Biochemist: The target is a bacterial cytokinin riboside 5'-monophosphate phosphoribohydrolase: MNIAVYCGSNFGNNPAFAAAATELGTWMGQSGHNLVYGGSSVGLMGLVSRATLDAGAKAIGVEPAFFLEQGIPQHKDVELRVVETMSERKAMMIELADAFVALPGGVGTLEEIIEIMSRIHLELGQTDCYLLNVEGYWGDFKAMLQSMSAQGFVSAADLDHYHFPATVGELSELLG

The starting design is a 66-residue minibinder: MNLPQVLNMMREQAEYAQSEQQVEQALEIAIAIAKTFGLSEDELEEIRQEALVLLEEARERMRRRQ

Backbone model:
């Protein structure tokens, strides 16, 4: 299947983030899954895409034209889809993907995975999403969602579809 | 993941390094990946030796700019 991976454009400050990105990409390629991602070769995006390609699967990058005009680096063996706007980039990644995974990242990563959570709640075609909780990176966000549920804004049924596997091994068991 | 693949990733990251710290980060990442994939202690040492080469290459690039 095609797996969208949302992640940071840098490495963060814990080498475990990079190790997880590489392990995820390797697992996807070895399992016959293709990567859908932001398209650049920087940070965690570069690692997950390189690992997927090295394991023998496709990486489909979705980049707005203005990033390419700015010279944002790319792996040469990526299937590149060029769009005009950031909104089109996000929409195309959703259209191309069968499953949605977040690696560690900043507010852009969070925005992307929260859109999937919203689409799951609204039953717009997505059923589950997965935040790879490397050394507890997503723990505070998970706690915030639980608080929203306790305060009546997020249903327990919706929470059951937002998964926080700690390892690529756990993620692989959930995705099959 | 095998040793040639880890070395290639480290070299690619170091190629764009703008500081010694970025090369040192590339090494830390390579070691973390290698351990995750169960590479041997001898293989970890090869990664460290290659990182020393990349660090010296980065230092030389920075000297030429100064």
């Amino acid at each position: 299947m095609n797996i969208a991976v949302y992640c940071g454009s840098n490495f963060g400050n814990n080498p475990a983030f990079a190790a997880a990105a590489t392990e995820l990409g390797t697992w996807m390629g070895q399992s016959g899954h293709n990567l859908v991602y932001g398209g650049s070769s920087v940070g965690l995006m570069g690692l997950v895409s390189r690992a997927t390609l090295d394991a023998g699967a496709k990486a489909i990058g979705v980049e707005p034209a203005f990033f390419l005009e700015q010279g944002i680096p790319q792996h040469k063996d990526v299937e590149l889809r060029v769009v005009e706007t950031m909104s089109e980039r996000k929409a195309m990644m959703i259209e191309l993907a069968d499953a949605f995974v977040a690696l560690p990242g900043g507010v852009g990563t969070l925005e992307e995975i929260i859109e999937i959570m919203s689409r799951i709640h609204l039953e717009l075609g997505q059923t589950d999403c997965y935040l790879l909780n490397v050394e507890g990176y997503w723990g505070d966000f998970k706690a915030m969602l639980q608080s929203m549920s306790a305060q009546g804004f997020v249903s327990a049924a919706d929470l059951d579809h937002y998964h926080f596997p700690a390892t690529v091994g756990e993620l692989s068991e959930l995705l099959g | 993941m095998n040793l040639p693949q880890v070395l290639n990733m480290m070299r690619e990251q170091a190629e764009y390094a703008q500081s010694e710290q970025q090369v040192e980060q590339a090494l830390e990442i390579a070691i973390a990946i290698a351990k995750t994939f169960g590479l041997s202690e001898d293989e970890l040492e090869e990664i460290r030796q290659e990182a020393l080469v990349l660090l010296e290459e980065a230092r030389e690039r920075m000297r030429r700019r100064q």

Where does it sit?

Structural biologist: Its first two helices cover a patch running from the target's loop residue F11 across the helical residues P15, A18, A19, T22, E23, T26, L47, R50 and A51. Every structure and outcome here is predicted, not measured.

Biochemist: Does Q13E/I29V improve the fit to the target?

Structural biologist: No, predicted binding is far worse. Binder Q13 and I29 both lie against target F11, and I29 also meets target A18. The variant has no reliable placement. Adding charge while trimming a hydrophobic side chain may spoil that nonpolar patch.

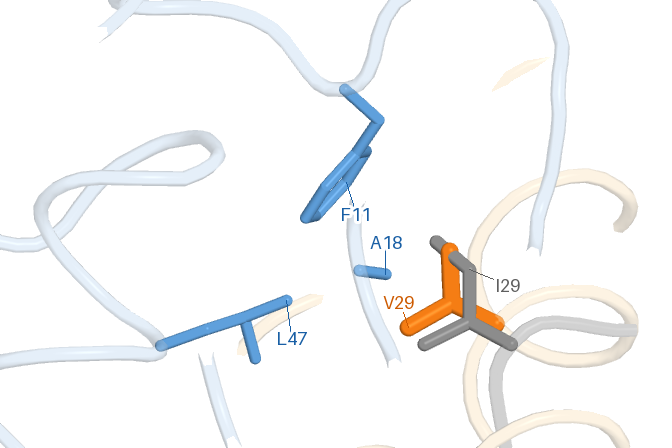
Binder I29V near target F11, A18 and L47, with the old side chain gray, the new one orange and target residues blue. These views use one predicted model apiece and draw its polar contacts as dashes; a bond that most other predictions lack is treated as absent in the text.

Biochemist: Would dropping M9I mean missing a better binder?

Structural biologist: Yes, keep it; it is predicted to bind better. In helix 1, M9 reaches target T22, L47, R50 and A51, whereas I9 settles against L47, and binder M1 picks up target A51. The stiffer, branched side chain may fit more snugly. This becomes the current lead.

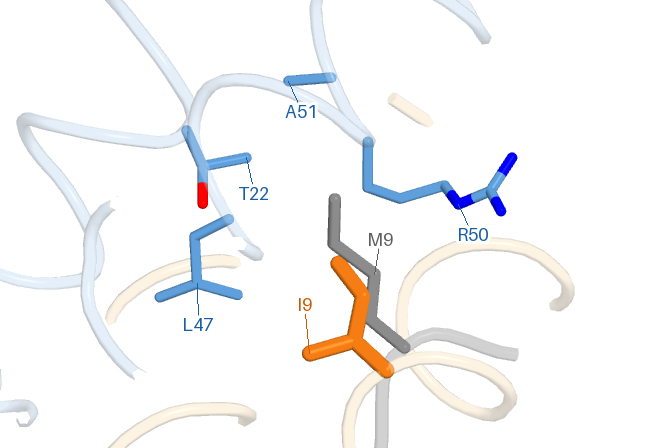
Binder M9I beside target T22, L47, R50 and A51.

Biochemist: Is E28Y/I33M/F37S a neutral change?

Structural biologist: No, it is predicted to be very harmful. In the current lead, these helix 2 residues cover target P15, A19, T22, E23 and T26. No dependable complex emerges for the variant. Losing the binder's F37 ring is a plausible cause, but the mutations aren't separated.

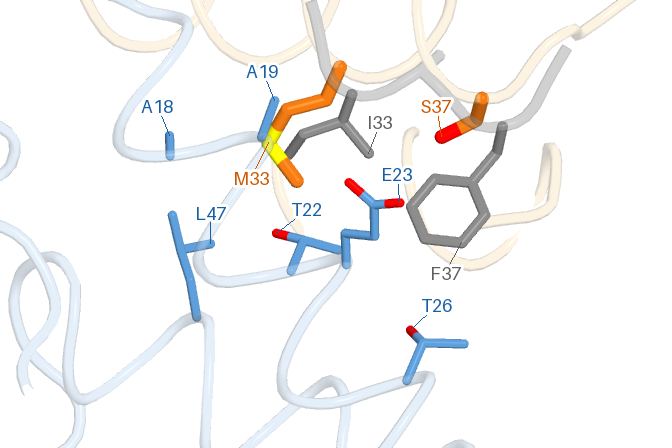
Binder I33M/F37S, overlaid on the earlier design's pose, near target A18, A19, T22, E23, T26 and L47.

Biochemist: Does I29V alone improve complementarity?

Structural biologist: No, modelled binding worsens. Valine keeps target F11 and A18 and adds L47. Binder E12 gains a salt bridge to target R50, and binder Q13 a hydrogen bond to the target's S41 backbone. However, binder I9 trades target L47 for R50, and binder I33 loses target A19. Perhaps the smaller side chain leaves looser packing.

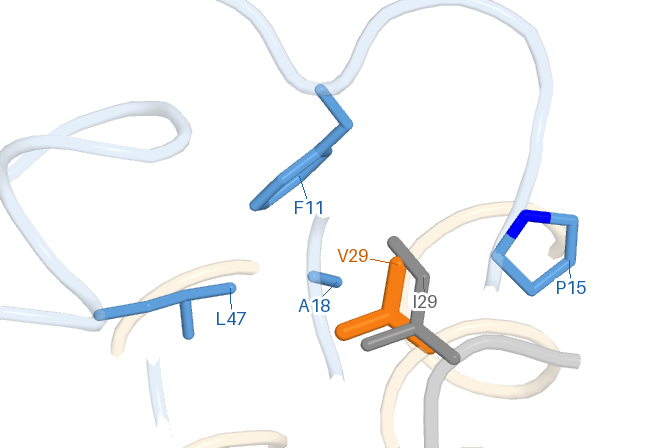
Binder I29V among target F11, P15, A18 and L47.

Biochemist: Would I miss a better binder by skipping M10L/Q18R/E24F?

Structural biologist: No, skip it; computed binding declines. None of these positions holds a lasting contact with the target, before or after. Binder E12 gains the salt bridge to target R50, while binder Q25 loses a hydrogen bond to the target's G12 backbone, so the harm seems indirect.

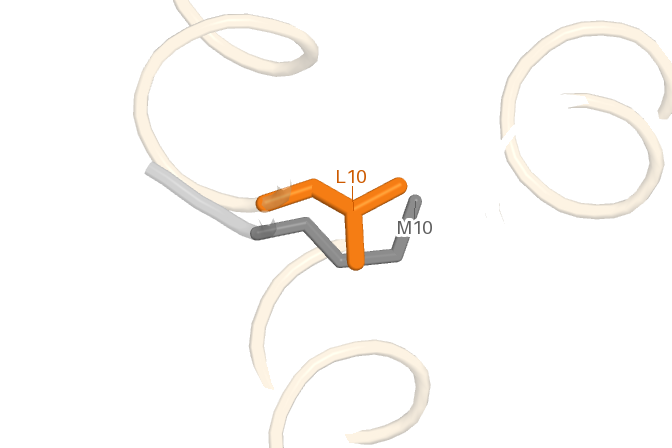
Binder M10L, with no target residue near enough to draw.

Biochemist: Is Q22G/I29V/R65L neutral for binding?

Structural biologist: Yes, about neutral in the prediction. Binder positions 22 and 65 stay off the target. The contact shifts seen with I29V alone recur, and binder Q25 loses its hydrogen bond. The contacts don't explain why this combination fares better than I29V alone. The current lead stays.

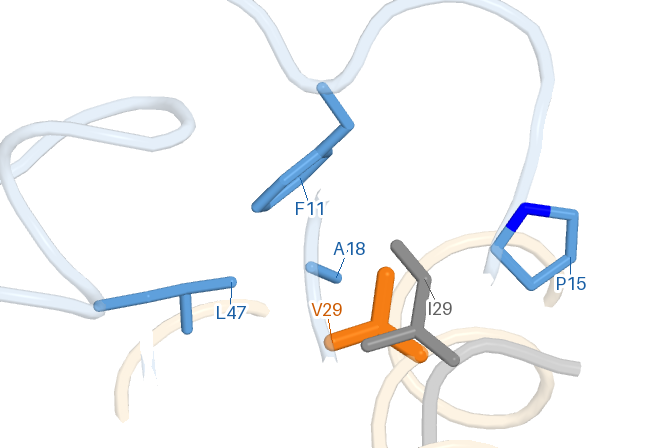
Binder I29V with target F11, P15, A18 and L47.

Biochemist: Does Q5L/I29F make the surfaces match better?

Structural biologist: No, expected binding falls sharply, and the binder can't be placed with confidence. In the current lead, Q5 only grazes target D54, while I29 nestles against target F11 and A18. An aromatic ring may be too bulky there, though Q5L could contribute.

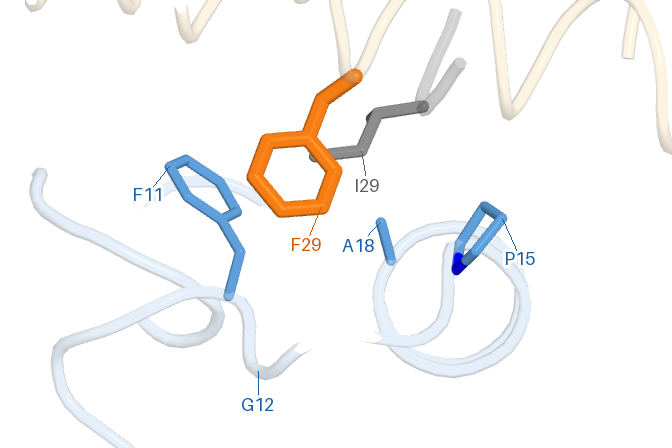
Binder I29F near target F11, G12, P15 and A18.

Biochemist: If I leave out Q5S/M10L/Q25N, do I lose an improvement?

Structural biologist: No, predicted binding is much weaker. Binder S5 loses the glancing contact with target D54, position 10 stays uninvolved, and binder M1 leaves target A51. Binder N25 loses glutamine's hydrogen bond to the target's G12 backbone, plausibly because asparagine is a carbon shorter.

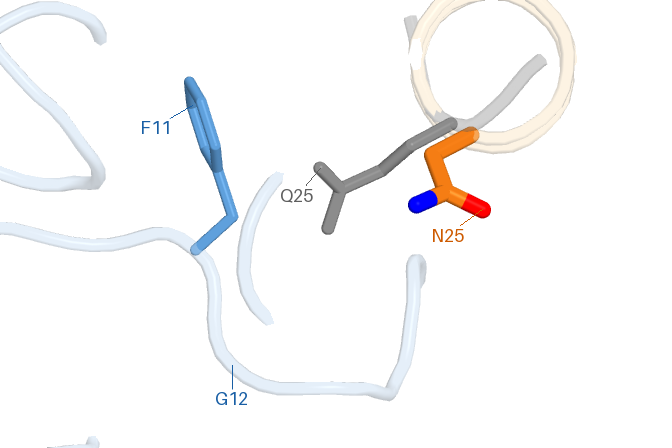
Binder Q25N beside target F11 and G12.

Biochemist: Does I9V/I29T/I33L leave binding unchanged?

Structural biologist: No, the modelled loss is large, with no convincing bound arrangement. Binder I9 rests on target L47, I29 on target F11 and A18, and I33 on target A19 and T22. Shrinking the first, making the second polar and reshaping the third probably disrupts the hydrophobic face.

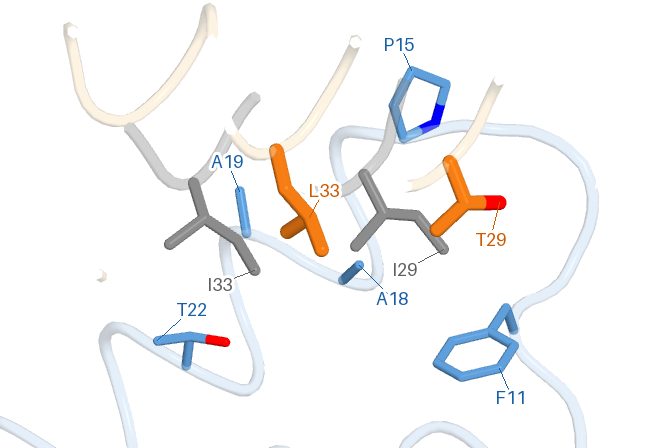
Binder I29T/I33L near target F11, P15, A18, A19 and T22.

Biochemist: Does R65L improve the interface?

Structural biologist: No, predicted binding is essentially unchanged. This helix 3 position makes no persistent target contact as either arginine or leucine, which may be why its charge matters little. The mutation isn't carried forward.

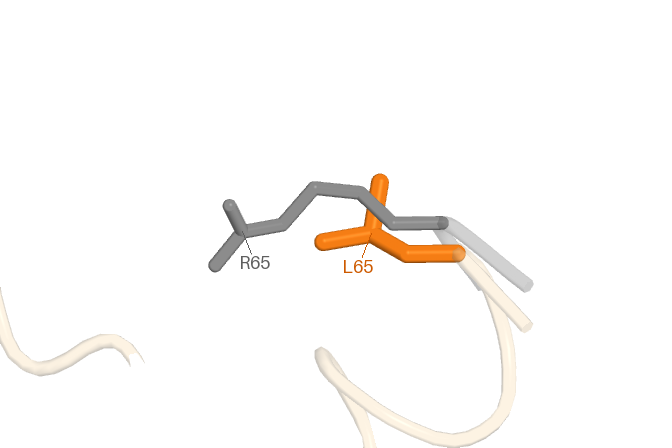
Binder R65L, with no target residue close enough to show.

Biochemist: Would dropping A26V/I29V cost me a better binder?

Structural biologist: Yes, keep it; computed binding improves. In helix 2, A26 has no regular target contact, but V26 reaches target F11, while V29 retains target F11 and A18. As with I29V alone, binder E12 pairs with target R50, Q13 bonds to the target's S41 backbone, I9 moves from target L47 to R50, and I33 leaves target A19. Since I29V alone does worse, A26V makes the difference in this pairing, perhaps by restoring bulk around the target's F11 ring. This is now the current lead.

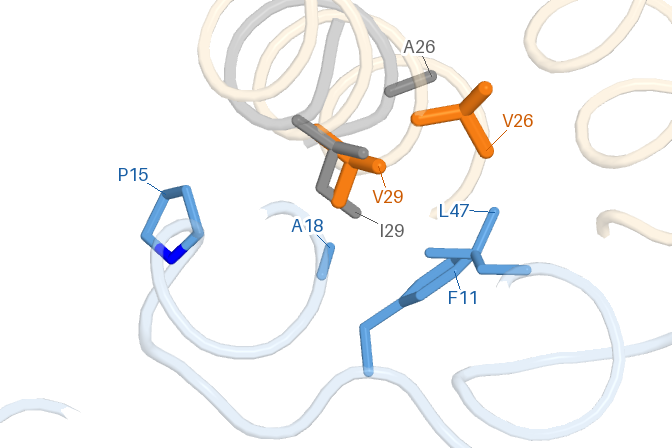
Binder A26V/I29V near target F11, P15, A18 and L47.

Biochemist: Is N8R/V26S/A32I a neutral step?

Structural biologist: No, it is strongly detrimental in the prediction. Binder N8 just brushes target R50; R8 forms a salt bridge with target D54 but presses its positive charge against R50. Binder S26 scarcely reaches target F11, and I32 keeps alanine's contact with target P15. Binder V29 gains target L47, but binder Y16 loses its hydrogen bond to target S41, and E28 leaves target P15. Repulsion and thinner hydrophobic packing may both count.

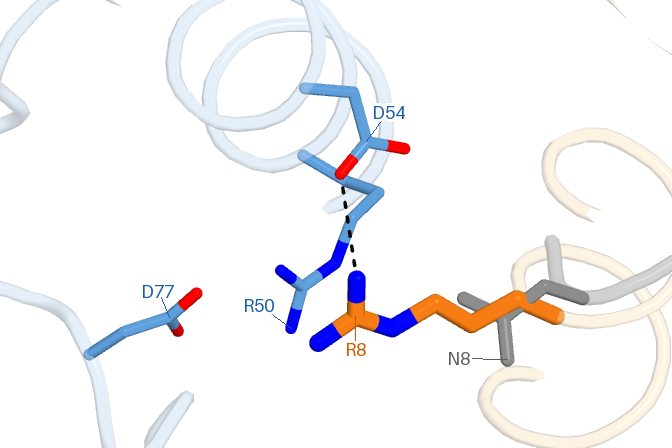
Binder N8R beside target R50, D54 and D77.

Biochemist: Does Y16R/T36F give better complementarity?

Structural biologist: No, modelled binding is far poorer, and the variant's placement is uncertain. Binder Y16 hydrogen-bonds to target S41 and lies against S41, V42 and P73, while binder T36 touches target E23. Arginine probably can't replace the ring's fit against those loops, and phenylalanine may crowd the target's helix.

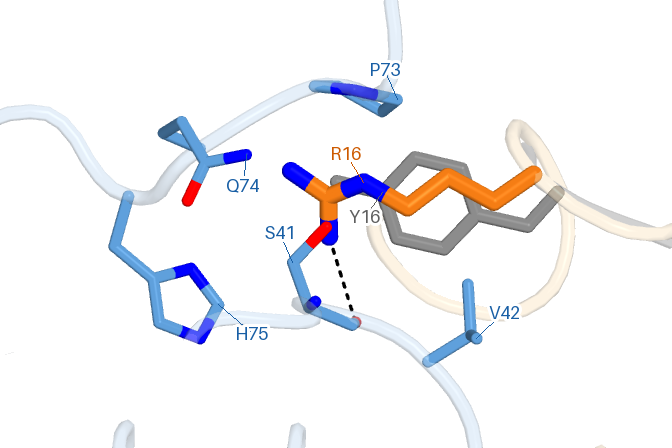
Binder Y16R near target S41, V42, P73, Q74 and H75.

Biochemist: Would omitting E15G/E20D/A58M mean missing a gain?

Structural biologist: Yes, it is expected to bind better and becomes the current lead. These positions, in helices 1, 2 and 3 respectively, have no sustained target contact before or after, and binder E28 loses target P15. The contacts don't account for the gain.

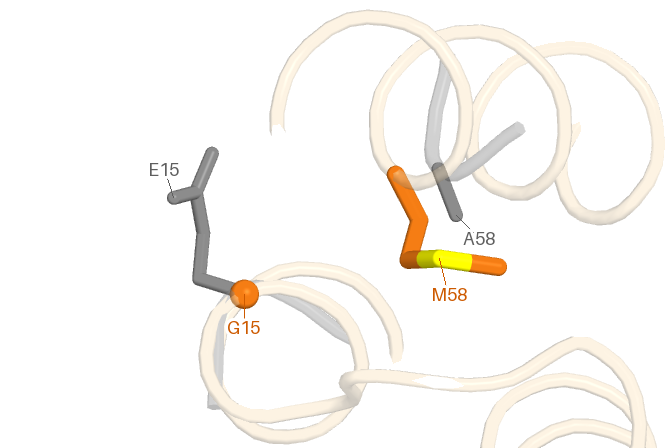
Binder E15G/A58M, with no target residue within drawing range.

Biochemist: Is I33N neutral as far as binding goes?

Structural biologist: No, predicted binding drops steeply, with no trustworthy pose. Binder I33 now sits against target T22 and L47. A polar amide probably can't replace its hydrophobic packing and is costly to bury.

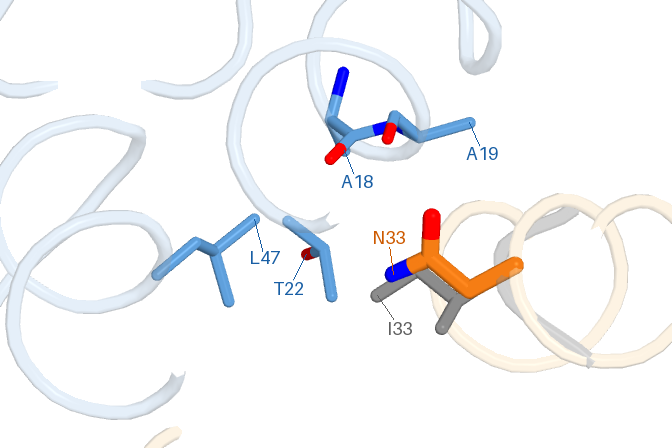
Binder I33N, superimposed on the earlier design's pose, near target A18, A19, T22 and L47.

Biochemist: Which design comes out best?

Structural biologist: The one carrying M9I/E15G/E20D/A26V/I29V/A58M. Its interface is confidently modelled, and it is predicted to bind far better than the start: MNLPQVLNIMREQAGYAQSDQQVEQVLEVAIAIAKTFGLSEDELEEIRQEALVLLEEMRERMRRRQ

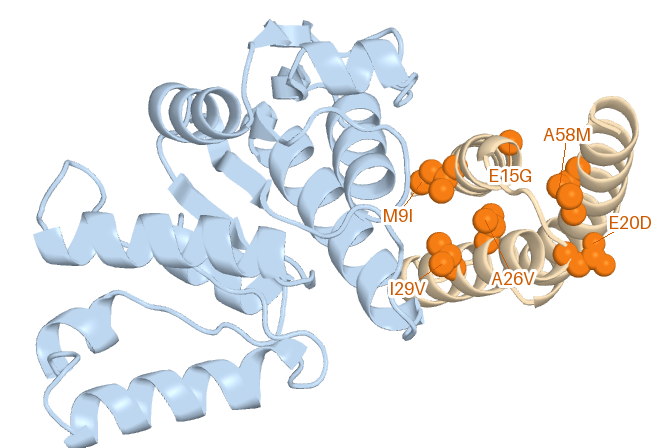
The final complex, with the target pale blue, the binder pale orange and side chains that differ from the start as orange spheres.

Biochemist: So what does this target want from a binder?

Structural biologist: The predictions favor a closely fitted, mostly hydrophobic helix 2: V29 against target F11 and A18, A32 against P15, I33 against T22 and L47, T36 against E23, and F37 across T22, E23 and T26. Valine at binder position 29 pays off when paired with V26, although V26's own contact with target F11 isn't evident in the final complex. Binder M1 and the branched I9 add packing against the target's helices.

Around that core, they favor polar side chains with enough reach. Binder Q13 bonds to the target backbone at S41 and G43, and binder Q25 at G12. The binder's acidic E12 pairs with target R50, and its aromatic Y16 covers target S41, V42 and P73.

They disfavor asparagine at binder position 33. With less certainty, because those mutations come in groups, they also argue against polar residues at binder positions 26, 29 and 37, a ring at 29 or 36, a shorter amide at 25, negative charge at 13, and arginine at 8 or 16.